# Varying a nanobody against dynein light chain roadblock-type 2

The target is dynein light chain roadblock-type 2 from Sciaridae, a small accessory subunit of the dynein motor. The binding site centres on a helical surface and takes in neighbouring loops and strands. The binder is a 114-residue nanobody, numbered sequentially along its chain, as is the target.

Target sequence: MANKTIREQREYIEECIRLIMQKKDVSDALVIDLNGYPMKSTMSDELTLRHIGLYGQVIDKARFMLTQLDPNDEITFMRIRSKNHEVIITPDDKCIFLVIQNPRSEDRL

Starting nanobody: QVQLVESGGGLVQVGGSLRLSCVVSGSNFASAFVGWYRQAPGKRREMVADILPDGTTYYAGSVKGRFTISRDNAKKTSYLQMNNVKPEDTGVYYCRLIRFGDYWGQGTQVTVSS

A model of the two together, with the target as the first chain:
């Protein structure tokens, strides 16, 4: 029972990462379990841990902020766009997906 | 697996006091945002109090000065001290924990009687 679920979850996550990395302008992807450990990452170990630490705080604070405004709401995804990239954060049932995209490769400011 | 177990609910007289506890397992409690929420029959769930990892607290206006939220990181437990309770405080009280995930307990009933 538990072993089957773990194997199915791992296979699901690996397939999700494969599909995500095929999309245009995606440079990296990271899946974080709900205990804060990396489940799969396309980045180095050091970068993976930095992203978990920093974006984990962002996700937690964002959920807290929603509680202050509407405790009956929930985050379905977050998007943070900066000059050089875009980070998309999507909570799932048992993990968090974090996708890093570079803005379009054309000459844009 | 993260589990939140509330206790300490029950019947309390108007003007009385009650202390709720929430024991958390399976998480990094010290780094978590912890909150208490309540829901009266036929009403939406509302925030009562929050306590952040750094100890900062927030209270709903209706309970400020009467309720105190606290945390004991060694015991992975949050407390809600309810003083000078009013009939409006009646409802199911839920513990909430935010740390990567967003977790809720099953609730404990508080009933304020005259």

All structures and effects described here come from computation, and none has been measured experimentally.

The nanobody's CDR3 loop lies against target D60 and R63, with its F100 reaching among target I32, L34, I52, G56 and I96. CDR1 and CDR2 gather around target F64, while the framework meets the target from T67 to N72. Each variant is compared with the reference, the best design so far, which at first is the starting nanobody.

## F33N/G101F/Y103L

Binder F33 in CDR1 rests against target D60, K61 and F64. In CDR3, G101 grazes target L34 and R63, and Y103 lies against target L34. With all three replaced, predicted affinity falls sharply, and the reference stands.

No reliable binding pose emerges. Removing two contacting rings and crowding a glycine position could each do harm, but their effects cannot be separated.

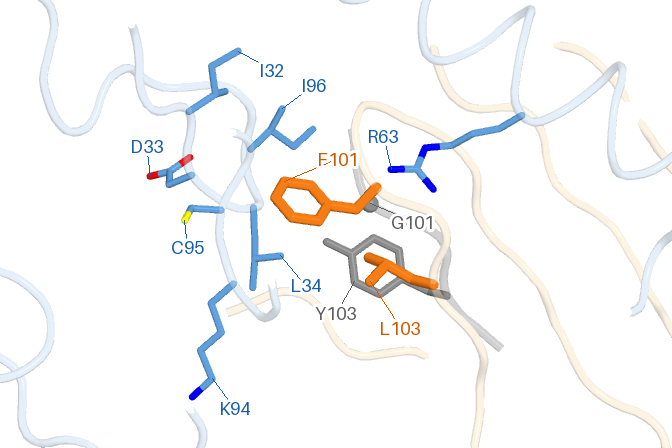
G101F and Y103L near target L34, R63 and I96, with old side chains in gray, new ones in orange and target residues in blue. Here and below, any dashes link polar atoms that lie close in one sampled model; some don't hold up in repeat predictions, and the text doesn't count them.

## N28F/F33Y/I98L

Binder N28 in CDR1 has no lasting contact, F33 meets target D60, K61 and F64, and I98 in CDR3 touches target D60, R63 and F64. This variant is a better predicted binder and becomes the reference.

Binder F28 now reaches target N35, Y33 preserves the old ring's contacts, and L98 gives up target D60. The added contact may help, as may a tyrosine hydroxyl near charged neighbours, though no change is tested alone.

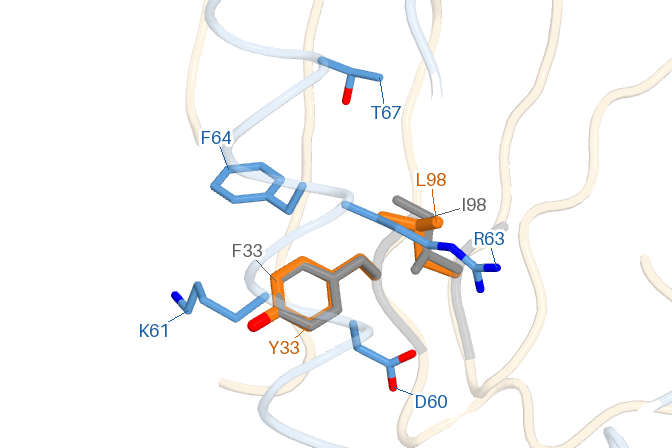
F33Y and I98L beside target D60, K61, R63 and F64.

## L98I/D102A

Binder L98, which contacts target R63 and F64, returns to isoleucine. D102 in CDR3, which lies against target R63, becomes alanine. Predicted affinity rises, and both changes are carried forward.

Binder I98 regains target D60, and A102 still touches target R63, although binder Y37 loses its hydrogen bond to target T67. Isoleucine may fit the helix more closely. The aspartate had no salt bridge with the arginine, so removing it may spare the cost of stripping water from a charge.

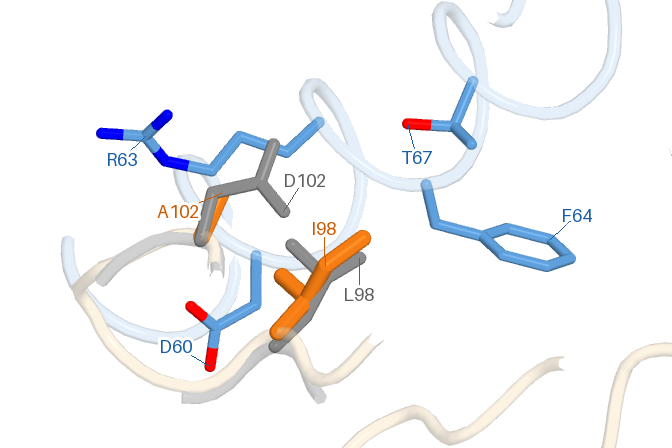
L98I and D102A with target D60, R63, F64 and T67.

## I98V/Y103L

Binder I98 spans target D60, R63 and F64, while Y103 now only brushes target L34. The variant is a much poorer predicted binder and is set aside.

Binder V98 no longer reaches target F64, and L103 has no stable contact. Valine, one carbon shorter, may leave a gap beside the target's ring. The tyrosine could also matter for the shape of CDR3.

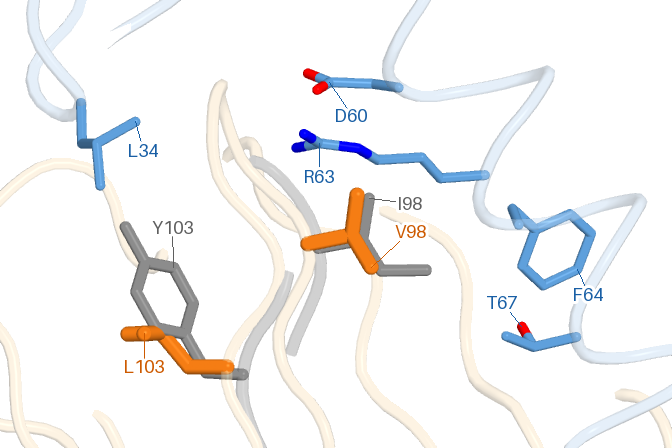
I98V and Y103L with target L34, D60, R63 and F64.

## L52F/Y58A/R99L

In CDR2, binder L52 and Y58 both lean on target F64. In CDR3, R99 forms a salt bridge with target D60. Predicted affinity falls steeply when the three change together, so the reference is kept.

Binder F52 still meets target F64, but A58 only skims target Q68, and L99 only skims target L34 and D60. Binder F28 also loses target Y37, and binder F100 loses target N35. Giving up both an aromatic contact and a charge pair probably outweighs anything the new ring offers.

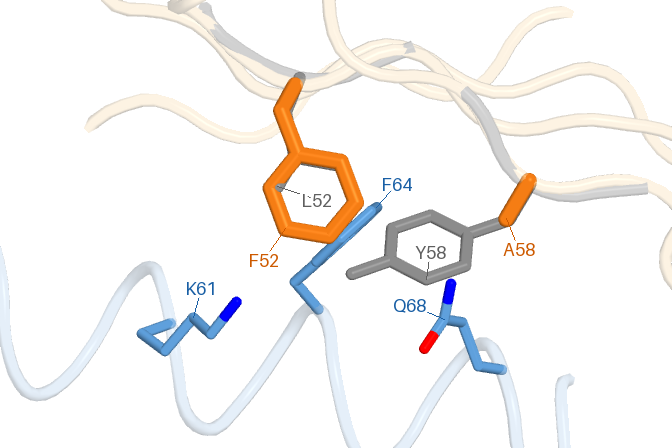
L52F and Y58A around target K61, F64 and Q68.

## F28H/G101W

Binder F28 lies against target N35 and Y37, and G101 makes glancing contact with target L34 and R63. The result is a poorer predicted binder, and neither change is retained.

Binder H28 hydrogen-bonds to the backbone of target N35, and W101 reaches target L34, R63, P91 and D92. However, binder F100 loses target I32 and its backbone hydrogen bond to target R63, and binder A102 also leaves that arginine. The tryptophan seems to gain its contacts by unseating its neighbours.

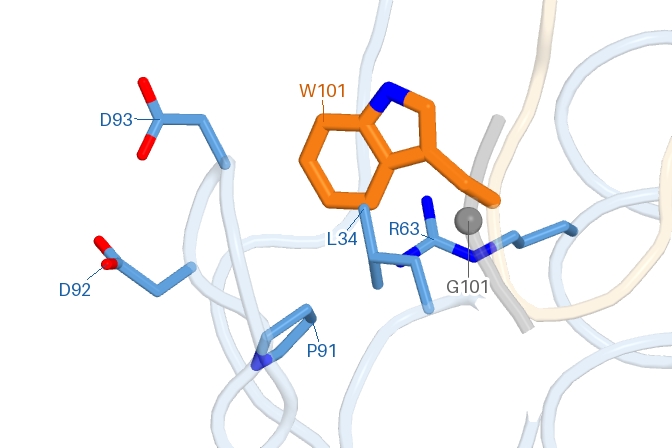
G101W among target L34, R63, P91 and D92.

## Y33T/F100W

Binder Y33 covers target D60, K61 and F64. Binder F100 fills a largely nonpolar pocket lined by target I32, L34, G36, I52, G56 and I96, and its backbone hydrogen-bonds to target D60 and R63. Predicted affinity falls, leaving the reference in place.

Binder W100 keeps those contacts and adds target I59, and binder Y37 regains its bond to target T67. Yet binder T33 touches only target F64, and binder A102 loses target R63. Reduced coverage at position 33 is a plausible cause, though the larger ring may also strain CDR3.

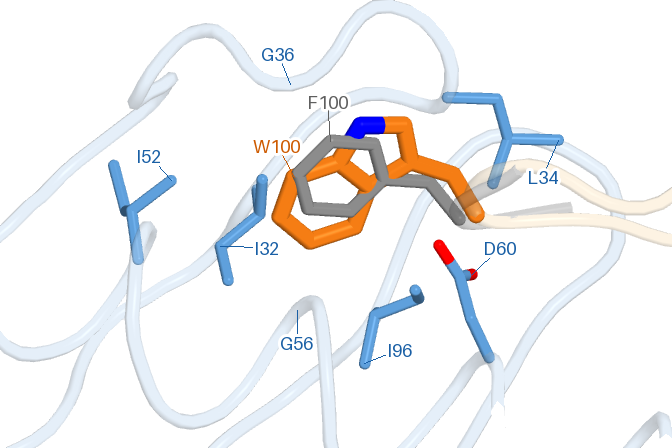
F100W among target I32, L34, I52, G56 and I96.

## S27I/F100N

Binder S27 in CDR1 has only a faint contact with target N35, whereas F100 occupies the pocket. This pair gives a far poorer predicted binder and is dropped.

The model finds no dependable pose. Asparagine is the likelier culprit, since a small polar amide is ill suited to replacing a ring among aliphatic side chains.

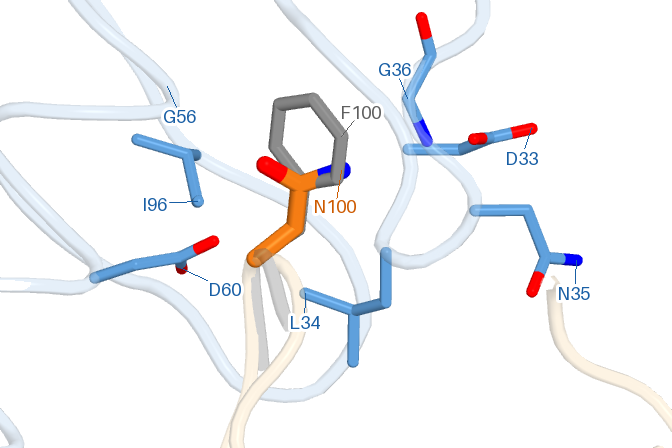
F100N with target L34, G36, G56 and I96.

## D50E/L52D

Both binder positions are in CDR2 and touch target F64, and D50 also hydrogen-bonds to target Q68. Predicted affinity rises, making this variant the reference.

Binder E50 keeps those interactions, lies along target Q68 and adds a hydrogen bond to its backbone. D52 still meets target F64, and binder R45 gains target P71. Meanwhile, binder R99 loses its salt bridge, binder F28 loses target Y37, and binder F100 loses target N35. Glutamate's longer reach may help, as may an acid near target K61, although D52 forms no salt bridge.

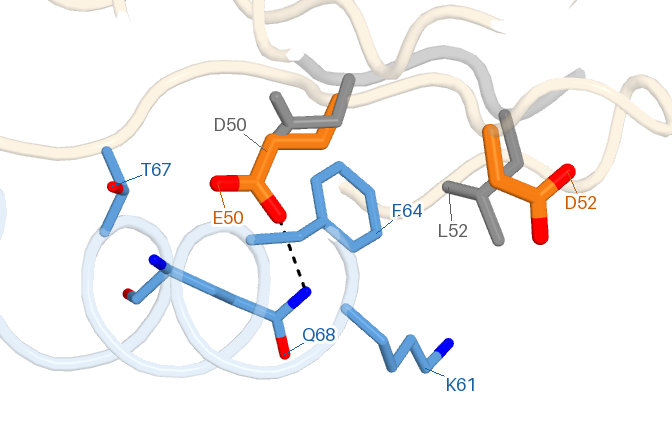
D50E and L52D next to target K61, F64, T67 and Q68.

## D52N/F100Y/A102V

Binder D52 touches target F64, F100 sits in the pocket, and A102 rests on target R63. The variant is a much poorer predicted binder, so the reference holds.

All three new residues keep the old contacts, and the salt bridge from binder R99 to target D60 returns. Binder E50 loses its bond to the backbone of target Q68, and binder M47 and R45 slip from target Q68 and P71, respectively. These shifts do not clearly explain so large a fall. Burying the tyrosine hydroxyl or losing the charge at 52 may contribute.

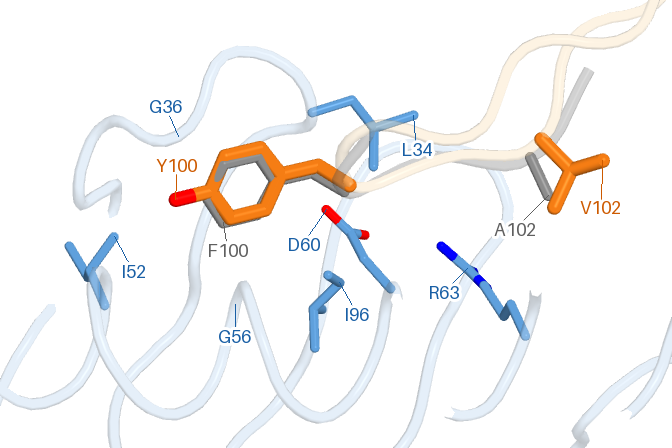
F100Y and A102V with target L34, I52, G56, R63 and I96.

## F28M/D52E/Y58F

By now binder F28 only grazes target N35 and Y37. Binder D52 contacts target F64, and Y58 contacts target F64 and Q68. Predicted affinity is essentially unchanged, and the reference remains.

Binder M28 meets target N35, E52 adds a salt bridge to target K61, and F58 keeps the tyrosine's contacts. Binder R99 again pairs with target D60. The hydroxyl at 58 appears dispensable, and the extra salt bridges bring no net gain, perhaps because water competes for exposed charges.

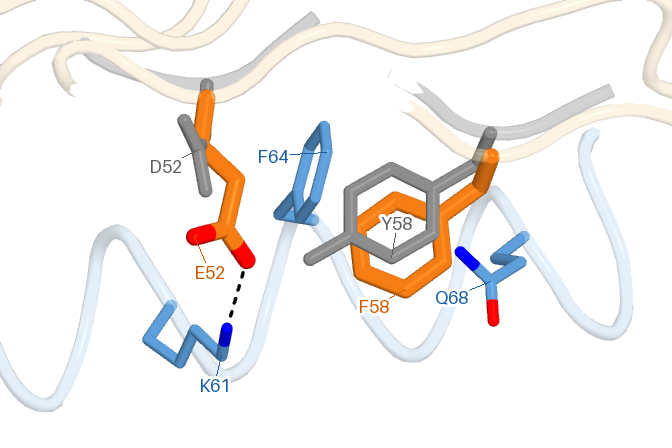
Y58F and D52E facing target K61, F64 and Q68.

## E50D/I51L/A102Q

Binder E50 lies on target F64 and hydrogen-bonds to the side chain and backbone of target Q68. Its neighbour I51 brushes target F64, and A102 touches target R63. This is about as good a predicted binder as the reference, which is retained.

Binder D50 keeps a hydrogen bond to target Q68 but loses the backbone one, L51 has no lasting contact, and Q102 stays on target R63. Binder D52 leaves target F64, while binder Y37 gains hydrogen bonds to target T67 and Q68. These may offset the losses, suggesting that either acid can serve at 50.

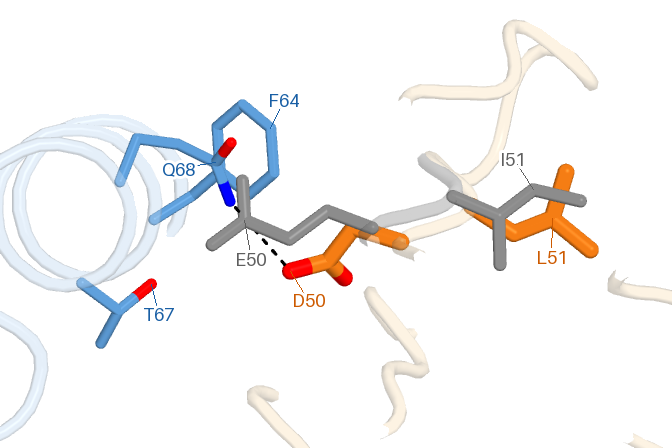
E50D and I51L near target F64, T67 and Q68.

## Y33K/G101S

Binder Y33 lies across target D60, K61 and F64, and G101 lightly touches target L34 and R63. Predicted affinity drops a long way, and the variant is discarded.

No convincing pose is found. Lysine would remove the ring and put a positive charge near target K61, while serine might restrict a backbone shape that glycine allows. Either could be responsible.

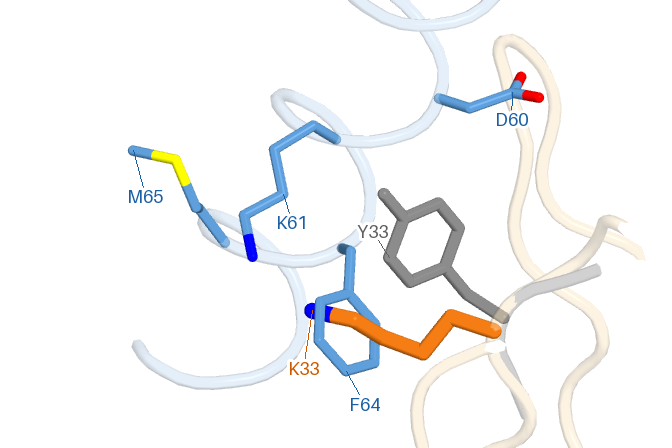
Y33K with target D60, K61, F64 and M65, the variant being laid onto the reference's pose.

## E50Y/I51L

Binder E50 supplies hydrogen bonds to target Q68, while I51 is marginal to target F64. Together the changes make a far poorer predicted binder, and neither is kept.

Binder Y50 touches target F64 and Q68 without those bonds, and L51 has no stable contact. Binder R45 loses its backbone hydrogen bond to target N72, and binder D52 leaves target F64. Because I51L appeared in a neutral variant, the tyrosine is the stronger suspect, probably too bulky for this polar spot.

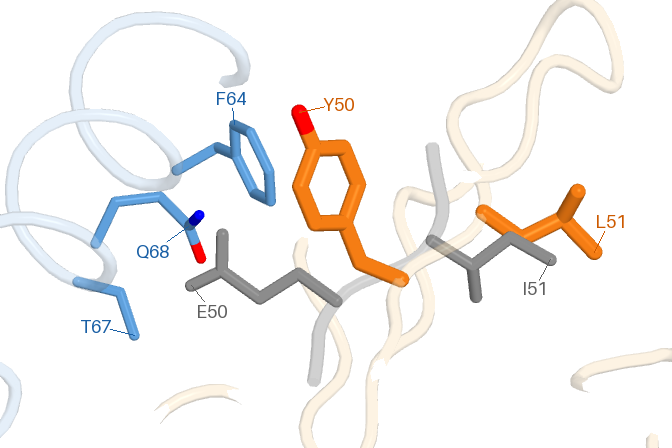
E50Y and I51L beside target F64, T67 and Q68.

## Y33P/E50D

Binder Y33 contacts target D60, K61 and F64, and E50 engages target F64 and Q68. Predicted affinity falls heavily, so the reference is unaltered.

Binder P33 and D50 each keep only target F64. Binder D52 and A102 lose their contacts too, although binder Y103 gains a hydrogen bond to the backbone of target L34. Since E50D was tolerated earlier, proline probably does most of the damage, removing the aromatic surface and constraining CDR1.

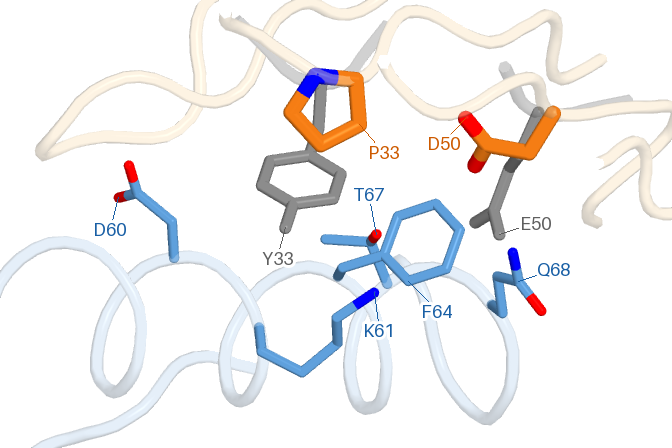
E50D and Y33P with target D60, K61, F64 and Q68.

## F100L/A102R

Binder F100 fills the pocket, and A102 sits against target R63. This variant is a poorer predicted binder and is not adopted.

Binder L100 keeps the backbone hydrogen bonds and touches target L34, G56 and I96, but misses target I32, G36 and I52. Binder R102 forms a salt bridge with target E74 while approaching the like charge of target R63. An underfilled pocket and charge repulsion are both plausible costs.

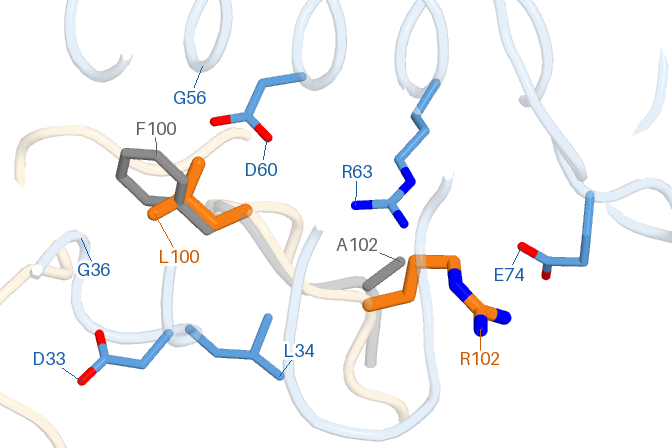
F100L and A102R with target L34, G56, R63 and E74.

## I98D/Y103K

Binder I98 nestles against target D60, R63 and F64, and Y103 skims target L34. Predicted affinity falls greatly, and the reference stays.

The complex has no trustworthy pose. Aspartate would replace a nonpolar contact with a negative charge beside target D60, which is probably unfavourable, though the lysine may share the blame.

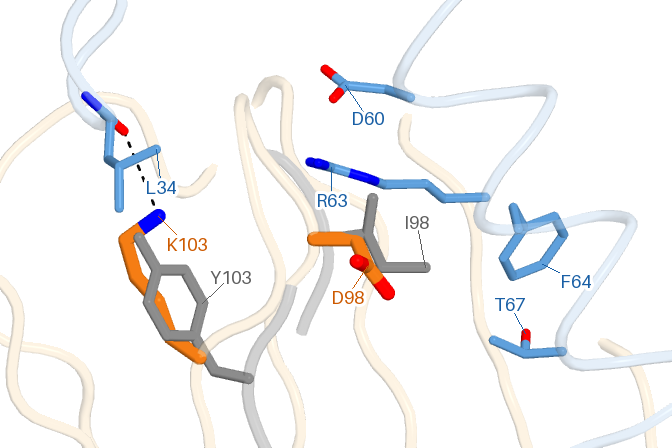
I98D and Y103K near target L34, D60, R63 and F64.

## The final design

The best design is the reference established by D50E/L52D. It differs from the start by N28F/F33Y/D50E/L52D/D102A and is a far better predicted binder, although its modelled interface is only moderately certain.

Final nanobody: QVQLVESGGGLVQVGGSLRLSCVVSGSFFASAYVGWYRQAPGKRREMVAEIDPDGTTYYAGSVKGRFTISRDNAKKTSYLQMNNVKPEDTGVYYCRLIRFGAYWGQGTQVTVSS

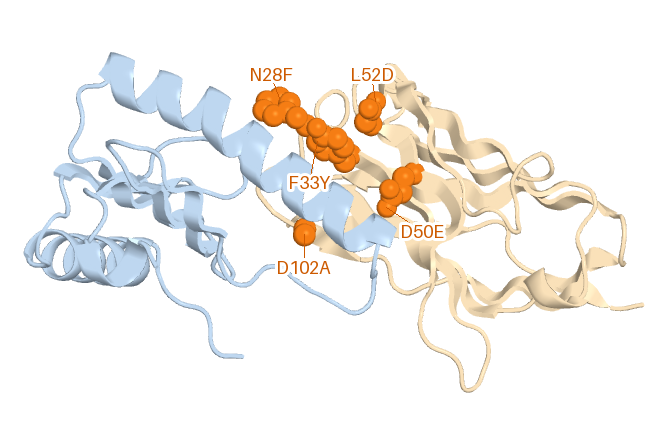
The whole final complex, with the target in pale blue, the binder in pale orange and the side chains that differ from the start as orange spheres.

## What the target wants from a binder

Because the changes came in groups, each preference is an inference. The predictions favour phenylalanine at binder position 100, filling the pocket between target I32, L34, I52 and I96 while its backbone bonds to target D60 and R63. They also favour covering target F64 and its neighbours with isoleucine at 98 and aromatic rings at 33 and 58.

Acidic side chains suit binder position 50, which hydrogen-bonds to target Q68, and position 52, near target K61. Alanine or glutamine is accommodated at 102, and phenylalanine or methionine at the peripheral position 28. In the framework, binder Y37, R44, R45 and M47 extend the interface along target T67 to N72, and R96 of CDR3 pairs with target E74, although none of these is varied.

The predictions argue against losing the ring at binder position 33, shortening or charging 98, placing a bulky ring at 50, or making 100 smaller or more polar. Binder G101 and Y103 also seem best left alone despite their light contacts, since every variant that replaces either fares worse. Added contacts and salt bridges appear to be of little use when the central packing is disturbed.